# Substitutions in a Nanobody Against a Bacterial STAS Domain Protein

The target was a STAS domain-containing protein from bacterium ADurb.Bin236.

Target sequence: MRDLKVEAKQADNGIELQLVGELIFSDTKQFMTDIPIRVRDKGPCVILNLDKLKFIDSAGLGSILYVSEALRMQCQSLRIINANNIIKNLLSKIKGVGTFILED

Starting nanobody, numbered sequentially along the chain: QVQLVESVGGLVQPGDSLRLSCAASGPNFDRYSIAWFRQVPGKEREFVSHIFVDGKTDYADSVEGRFTISRDSAKRTVYLQMNTLAPEDTAAYYCAAISPFLFGSRDPSFYDSWGQGTLVTVSS

Folding the sequences together gives this model.
């Protein structure tokens, strides 16, 4: 099992978080708790960059939905970029439930 | 909440080595990633290295291969081993902590807690 890592960097109108590794059940509690807290006050636009995310399970998908709602309550938008084709397909199936923007 | 104290730096000659330590006190050391930054007067803080709780590391290009960051959870301490020091490494060195443990950054604005800094001078 590979631990999830998050590399934070400045974006033009907010913050970009690069996810590295896998977002799976064992990571989801920390992810859901800590992402909203870390990005609070970092601008209106939160970007999840998935170019180094290798895998996501159903708990991981649910954690993204949770985070998108938490960010909405903080008046922040969530945009997801650079997902591989498998992860992009999974995210597209839940896009209608969440408030995140999925980029090609 | 975590407090960070750097070891005493020093005056060294080009080619020398020096090891800095960053001792952490307060709760939840195991929930912080630790970084080293450095600053030359009149310039912005420059990323040197960071280490995640699980031991994964990242280095600025200017120090990769010469500097090594390491972590000793039992002693609640992070070390920066600086080898092959050159005059351009002269700076105030700061350790900094970011929470939670899964986070890291090369951007100093993301770090919650900072040490007071310690001077390393490499004479010419």
């Amino acid at each position: 099992m590979r631990d999830l890592k998050v590399e934070a960097k400045q974006a033009d109108n907010g913050i970009e978080l690069q996810l590295v590794g896998e977002l799976i059940f064992s990571d989801t509690k920390q992810f859901m708790t800590d992402i909203p807290i870390r990005v609070r006050d970092k601008g209106p636009c939160v970007i999840l960059n998935l170019d180094k995310l290798k895998f996501i399970d159903s708990a991981g998908l649910g954690s993204i939905l949770y985070v998108s709602e938490a960010l909405r309550m903080q008046c922040q938008s969530l945009r997801i970029i650079n997902a591989n084709n498998i992860i992009k397909n999974l995210l597209s199936k839940i896009k209608g439930v969440g408030t995140f923007i999925l980029e090609d | 909440q975590v407090q960070l104290v750097e070891s005493v730096g020093g005056l060294v000659q080009p080619g020398d080595s020096l090891r800095l330590s960053c001792a952490a006190s307060g709760p939840n050391f195991d929930r912080y990633s630790i970084a080293w930054f450095r600053q030359v007067p009149g310039k912005e803080r420059e990323f040197v290295s960071h280490i995640f709780v699980d031991g994964k590391t990242d280095y600025a290009d200017s120090v990769e291969g010469r500097f090594t960051i390491s972590r000793d959870s039992a002693k609640r301490t992070v070390y920066l081993q600086m080898n092959t020091l050159a005059p351009e490494d002269t700076a105030a060195y700061y350790c900094a902590a970011i929470s939670p443990f899964l986070f890291g950054s090369r951007d100093p604005s993301f770090y919650d807690s900072w040490g007071q800094g310690t001077l390393v001078t490499v004479s010419s």

All structures and outcomes described here were predicted by computation, and none was measured in an experiment.

## 1. S105N

Predicted affinity for the target fell after S105N, relative to the starting nanobody, which served as the reference. S105, in the binder's CDR3 loop, had rested against A8 in a target strand and hydrogen-bonded to its backbone. Asparagine can also form hydrogen bonds, but its larger amide may have fitted poorly so close to the strand. The mutant could not be placed on the target with confidence, and serine stayed.

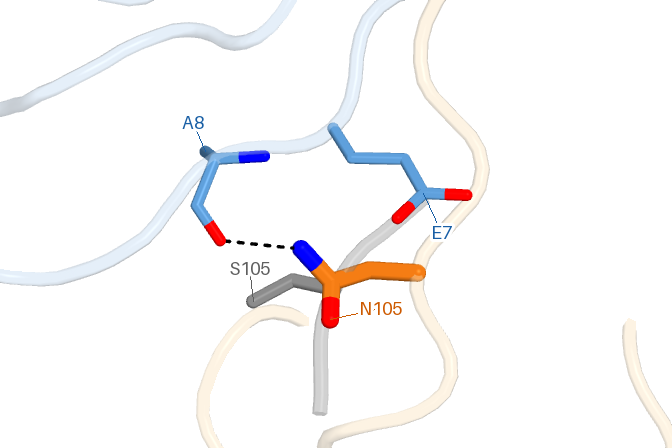
S105N near target E7 and A8, with the old side chain gray, the new one orange and the target's residues blue. Dashes in these pictures mark polar contacts in a single prediction; the text counts only contacts that most of the models share.

## 2. S99T

In a word, the predicted effect of S99T was neutral. Serine and threonine at this CDR3 position both hydrogen-bonded through their backbone to R38 on the target helix, which probably explains why an added methyl group mattered little. Binder F110 also gained contact with target Q10, but the reference was kept.

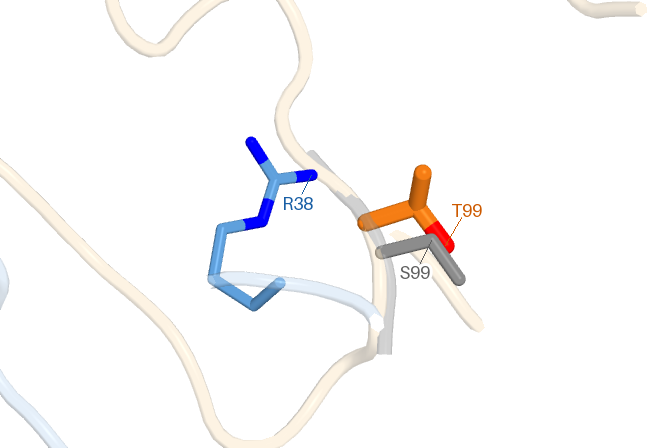
S99T beside target R38.

## 3. F52M

Carrying F52M, the modelled complex appeared less stable than the reference. F52, in CDR2, had lain against target K5. A flat ring can support the hydrocarbon portion of a lysine, and flexible methionine may have offered a poorer surface. No reliable binding geometry emerged, and phenylalanine was retained.

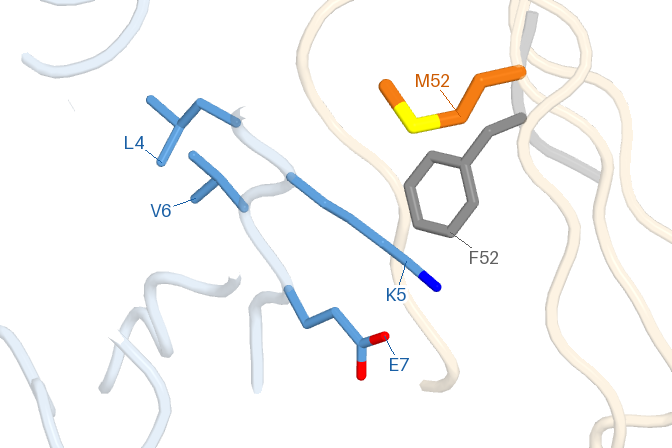
F52M with target L4, K5, V6 and E7.

## 4. S105V

Predicted binding dropped sharply after S105V, and the mutant was discarded. Valine has no hydroxyl to reproduce the serine's bond to the backbone of target A8, and its branched side chain needs more room. The model found no convincing complex. Together with S105N, this suggested that the position needed to be both small and polar.

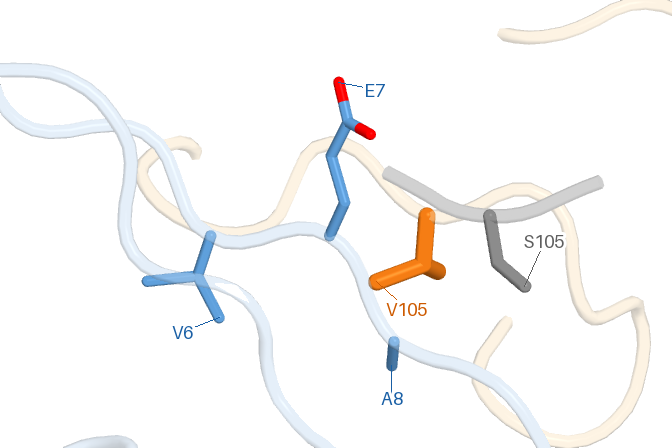
S105V with target V6, E7 and A8.

## 5. P100L

The P100L mutant was built from the reference and was predicted to be the weaker binder. P100, in CDR3, had sat against D34 on the target helix. Proline restricts the backbone, so leucine may have loosened the loop as well as adding bulk. The mutant's position on the target was uncertain, and proline remained.

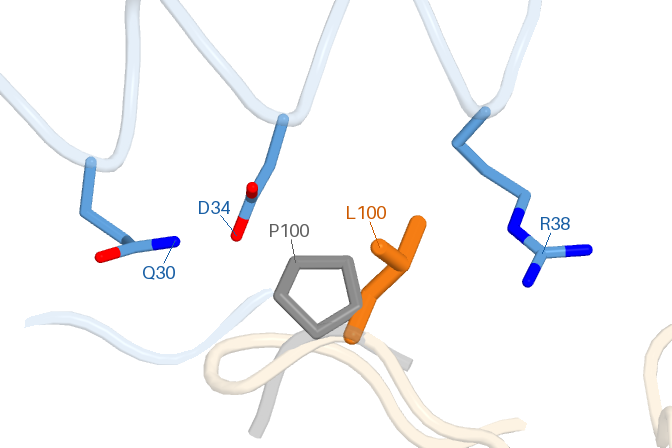
P100L with target Q30, D34 and R38.

## 6. F110A

Computed affinity after F110A was greatly reduced. The ring of F110, later in CDR3, had covered target A8, K9, I15 and K42, while its backbone hydrogen-bonded to target R38. Alanine's methyl group was probably too small to cover this patch. The mutant gave no dependable complex and was set aside.

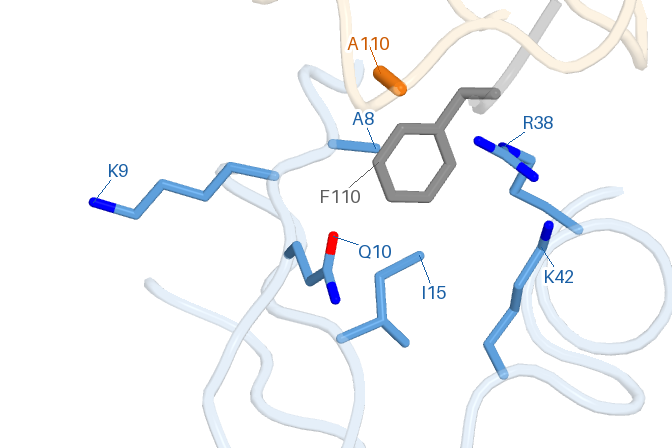
F110A with target A8, K9, Q10, I15, R38 and K42.

## 7. F101V

F101V was, in the prediction, a change for the better. Valine at this CDR3 position touched Q30 on the target helix, as phenylalanine had. Elsewhere, binder L102 gained contact with target L4, and binder F110 exchanged target K42 for Q10. The smaller side chain may have let the loop settle more closely. This mutant became the reference.

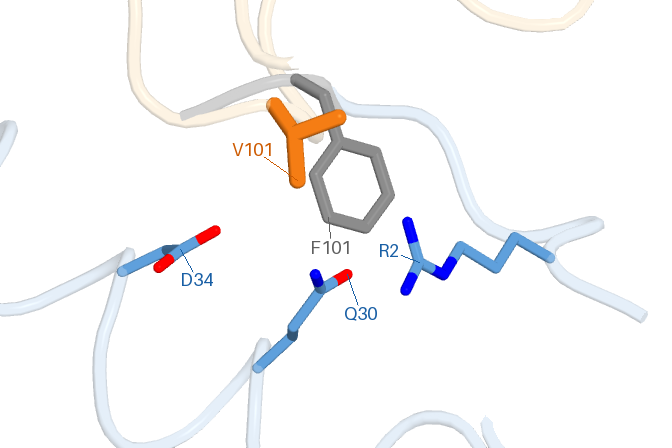
F101V with target R2, Q30 and D34.

## 8. S99V+S105K

With S99V+S105K, the predicted complex appeared far less stable than the reference, and neither substitution was kept. Binder S99 had bonded through its backbone to target R38, and binder S105 to the backbone of target A8. No trustworthy arrangement was found for the mutant. The earlier serine replacements made the long lysine at 105 the likelier cause, but the two effects were not separated.

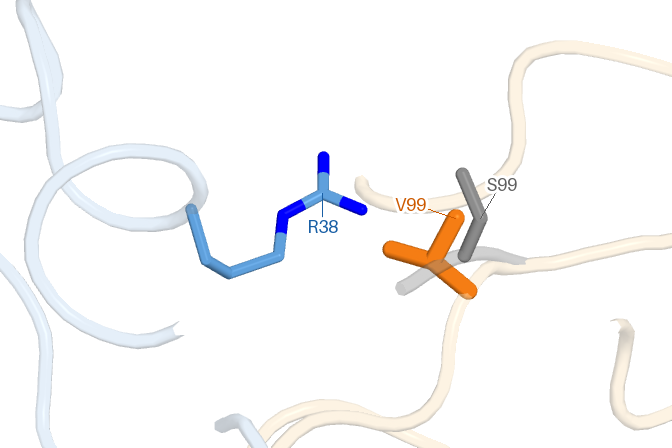
S99V beside target R38, with the mutant laid onto the earlier design's pose.

## 9. G104P

Modelled binding was much reduced after G104P. The backbone of G104, in CDR3, had hydrogen-bonded to the backbones of target V6 and A8, much as neighboring strands pair in a sheet. Proline lacks an amide hydrogen and constrains the chain, so it probably disrupted this pairing. The mutant could not be docked reliably and was dropped.

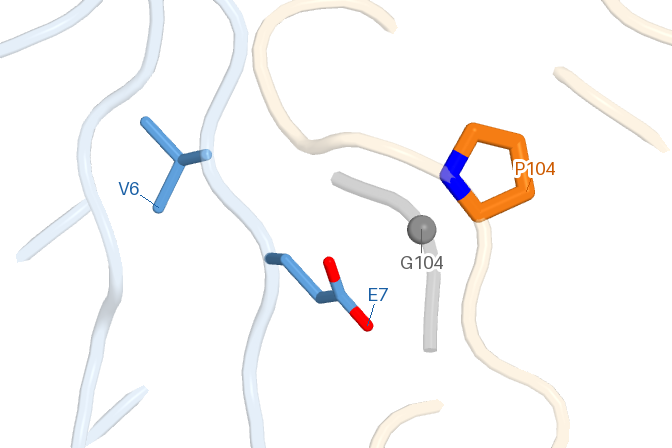
G104P beside target V6 and E7.

## 10. P100R+L102F

The P100R+L102F mutant was predicted to bind far more weakly than the reference, which was retained. Binder P100 had contacted target D34 and R38. Binder L102, also in CDR3, had fitted among target L4, V6, Q30 and D34 and paired with the V6 backbone. Arginine may have been repelled by target R38, or phenylalanine may have crowded the space between strand and helix. With both changed and no credible complex, the cause remained open.

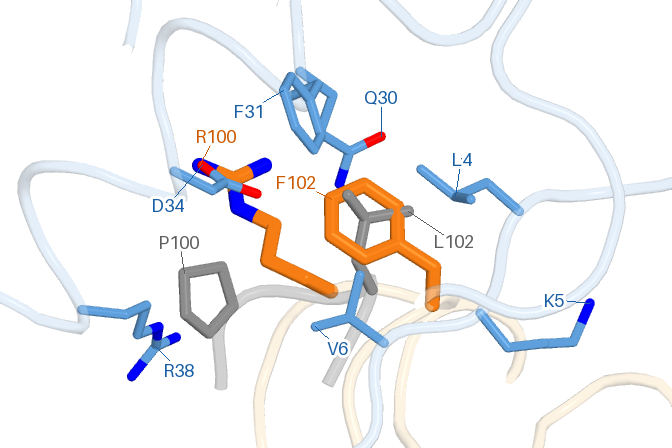
P100R+L102F with target L4, K5, V6, Q30, F31, D34 and R38.

## 11. F103Y

Predicted affinity fell steeply after F103Y. F103, in CDR3, had reached between the target's strands and helix, touching V6, L17, D34, I35 and R38. Tyrosine adds only a hydroxyl, but this largely hydrophobic pocket may have offered it neither room nor a hydrogen-bond partner. The mutant had no well-defined placement, and the reference stood.

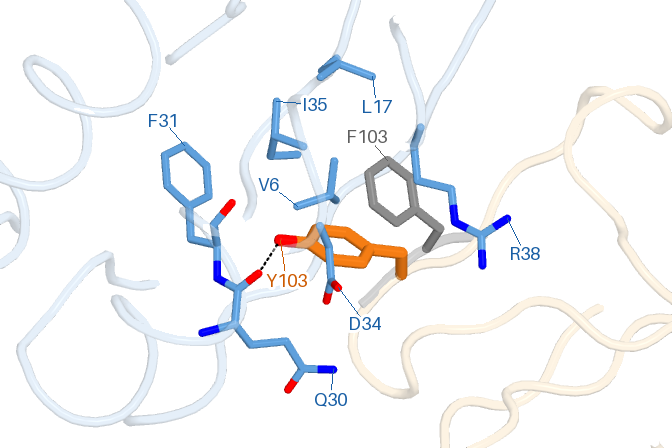
F103Y with target V6, L17, Q30, F31, D34, I35 and R38.

## 12. G104F

The computed verdict on G104F was favorable. Phenylalanine preserved the backbone bonds to target V6 and A8 and laid a ring against target K5, V6 and E7, where glycine had offered no side chain. A close approach between binder D58 and target E7, both negatively charged, also disappeared. Added packing and reduced repulsion could each have helped. The mutant became the reference.

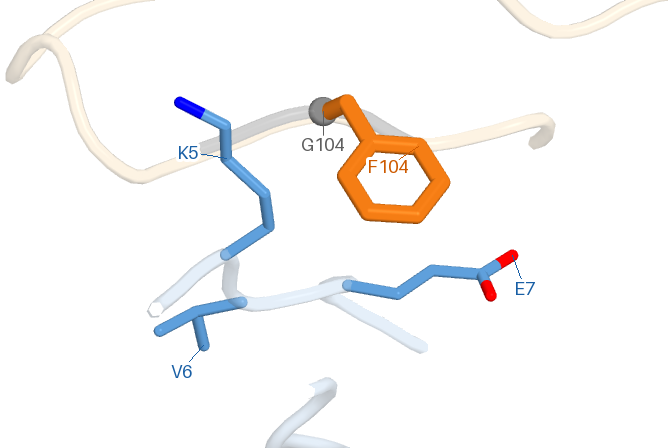
G104F with target K5, V6 and E7.

## 13. L102P+F104L

Bearing L102P+F104L, the modelled complex appeared much less stable than the reference, and the pair was rejected. Both binder positions had paired with the target backbone, L102 with V6 and F104 with V6 and A8. Proline at 102 could have broken that pairing, while leucine at 104 removed the ring lying along target K5 to E7. The resulting structure was too uncertain to show which mattered more.

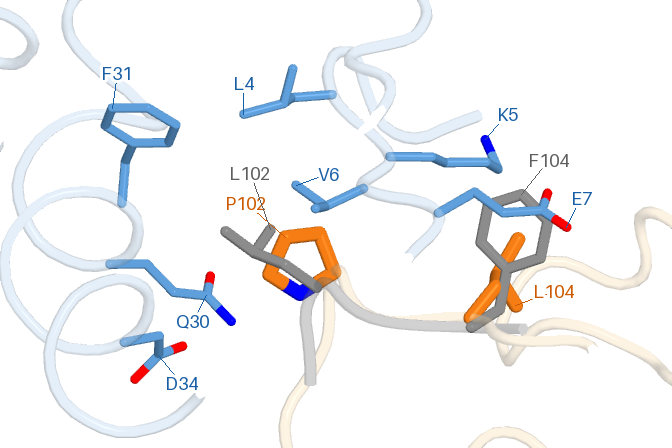
L102P+F104L with target L4, K5, V6, E7, Q30, F31 and D34.

## 14. F52W+I98Y

Binding after F52W+I98Y was expected to be weaker. Tryptophan at 52 still met target K5, and tyrosine at 98, in CDR3, lay against target R38, which isoleucine had only grazed. Binder F110 also regained target K42. However, binder V101, L102 and F104 lost contact with target Q30, D34 and K5, respectively. One or both larger rings may have displaced the center of the loop, and neither was carried forward.

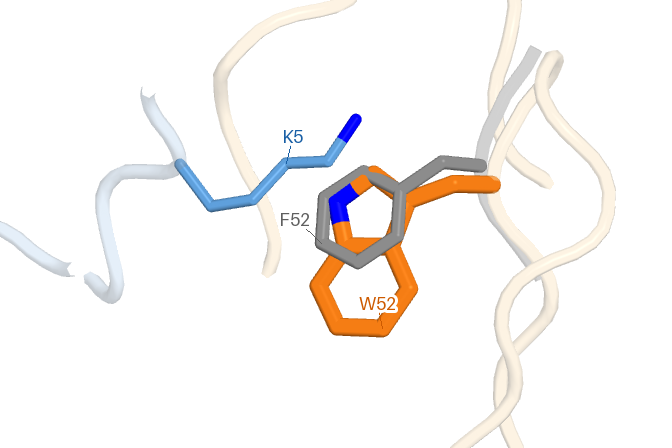
F52W beside target K5.

## 15. F103M

Made from the reference, the F103M mutant was the stronger binder in the prediction and replaced it. Methionine kept contact with target V6 and R38 and added A8, although it no longer touched L17, D34 or I35. Binder V101 gained a backbone hydrogen bond to target D34. A flexible, nonpolar side chain may have let the loop seat better than either phenylalanine or tyrosine allowed.

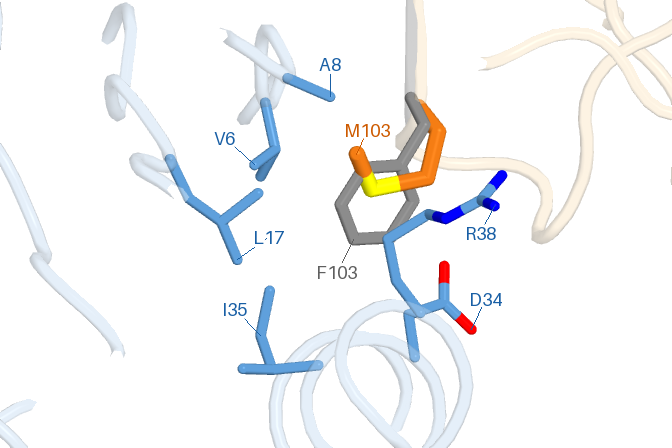
F103M with target V6, A8, L17, D34, I35 and R38.

## 16. F104N+F110L

Computed affinity after F104N+F110L was far lower, and the reference was kept. Asparagine at 104 preserved the backbone pairing but packed only against target E7, giving up K5 and V6. Leucine at 110 kept the phenylalanine's contacts except target Q10.

Binder D107 gained a bond to the target Q10 backbone, but binder D58 again approached the like-charged target E7. Binder V101, L102 and M103 also lost their links to target D34, F31 and A8, respectively. This mutant alone could not show which substitution was responsible.

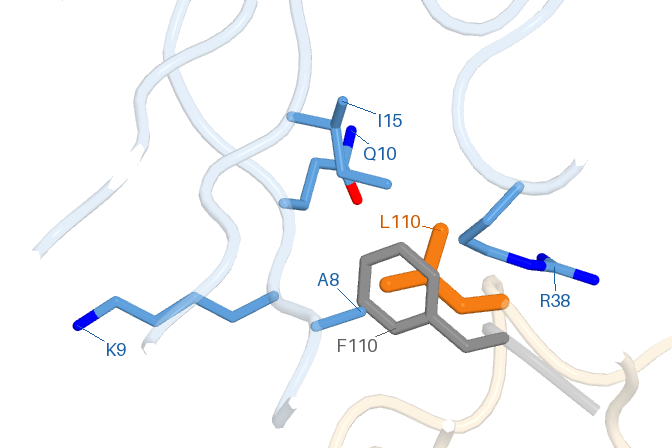
F110L with target A8, K9, Q10, I15 and R38.

## 17. S99G+F110L

S99G+F110L came out better in the model and became the reference. Glycine at 99 maintained the backbone bond to target R38. Leucine at 110 touched target A8 and K9, but lost Q10, I15 and its own backbone bond to R38. These contacts did not explain the gain, and neither substitution could be credited alone. Leucine was nevertheless tolerated here, which pointed to F104N as the likelier problem in the previous mutant.

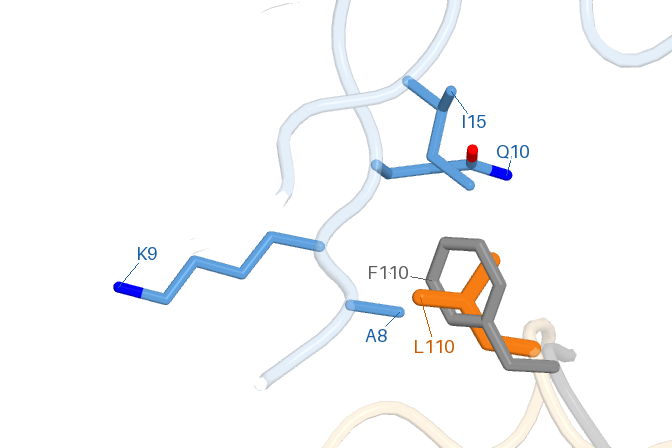
F110L with target A8, K9, Q10 and I15.

## 18. F104G

With F104G, the predicted complex appeared less stable than the reference. Returning to glycine preserved the backbone pairing but removed the ring's packing on target K5, V6 and E7. Binder M103 lost target A8, and binder D58 again lay near target E7. New contacts from binder H50 to target E7 and from binder K56 to target K5 apparently did not compensate. Phenylalanine stayed, its value now supported in both directions.

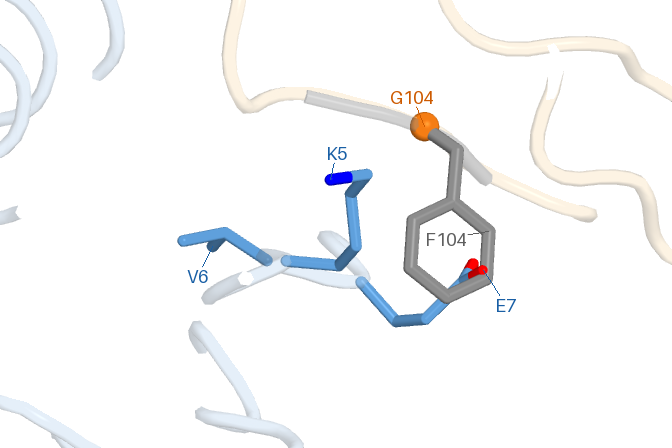
F104G with target K5, V6 and E7.

## 19. R106F

Predicted binding improved after R106F, and the substitution was kept. R106, in CDR3, had scarcely reached target E7 despite their opposite charges. Phenylalanine packed against that glutamate, probably along its hydrocarbon portion. Close packing seemed to be worth more here than a loosely placed positive charge.

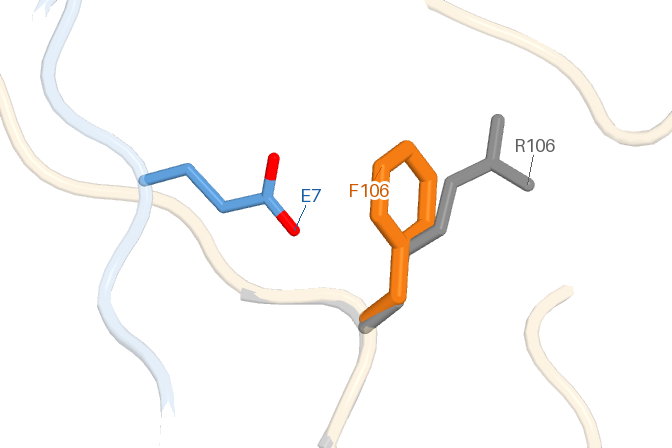
R106F beside target E7.

## The final design and the target's preferences

The best design carried S99G+F101V+F103M+G104F+R106F+F110L, all in CDR3. It was predicted to bind far better than the starting nanobody, and its interface was modelled with confidence.

Final sequence: QVQLVESVGGLVQPGDSLRLSCAASGPNFDRYSIAWFRQVPGKEREFVSHIFVDGKTDYADSVEGRFTISRDSAKRTVYLQMNTLAPEDTAAYYCAAIGPVLMFSFDPSLYDSWGQGTLVTVSS

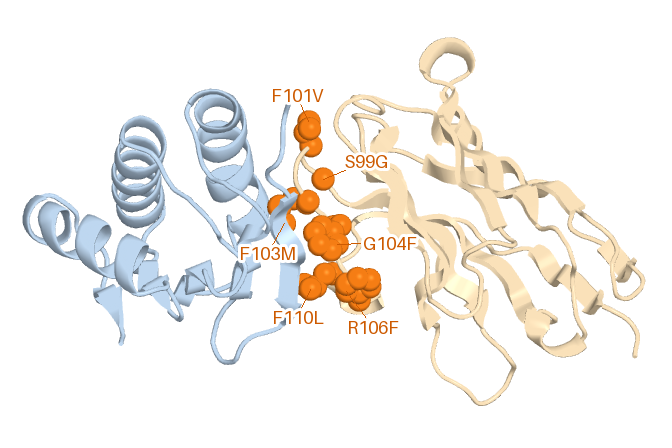
The whole final complex, with the target pale blue, the binder pale orange and the side chains that differ from the start as orange spheres.

The predictions favored a CDR3 that paired with the target strand at V6 and A8 while packing against the helix from Q30 to R38. Binder positions 102 to 105 formed the center of this interface. The preferred residues were leucine at 102 between strand and helix, flexible methionine at 103, phenylalanine at 104 along the strand, and a small serine at 105 bonding to the target A8 backbone.

Around this center, the models favored proline at 100, compact valine at 101, phenylalanine at 106 against target E7, and a sizeable hydrophobic residue at 110 over target A8 and K9. Position 99 bonded through its backbone and accepted serine, threonine or glycine. Binder F52 packed against target K5, while salt bridges from binder D54 to target K5 and from binder D112 to target R38 were present in both the starting and final designs, although neither bridge was tested.

The predictions argued against proline in the strand-pairing segment, tyrosine at 103, larger side chains at 105, alanine at 110, leucine at 100 and methionine at 52. Above all, they favored nonpolar packing that left the backbone pairing with the target strand intact.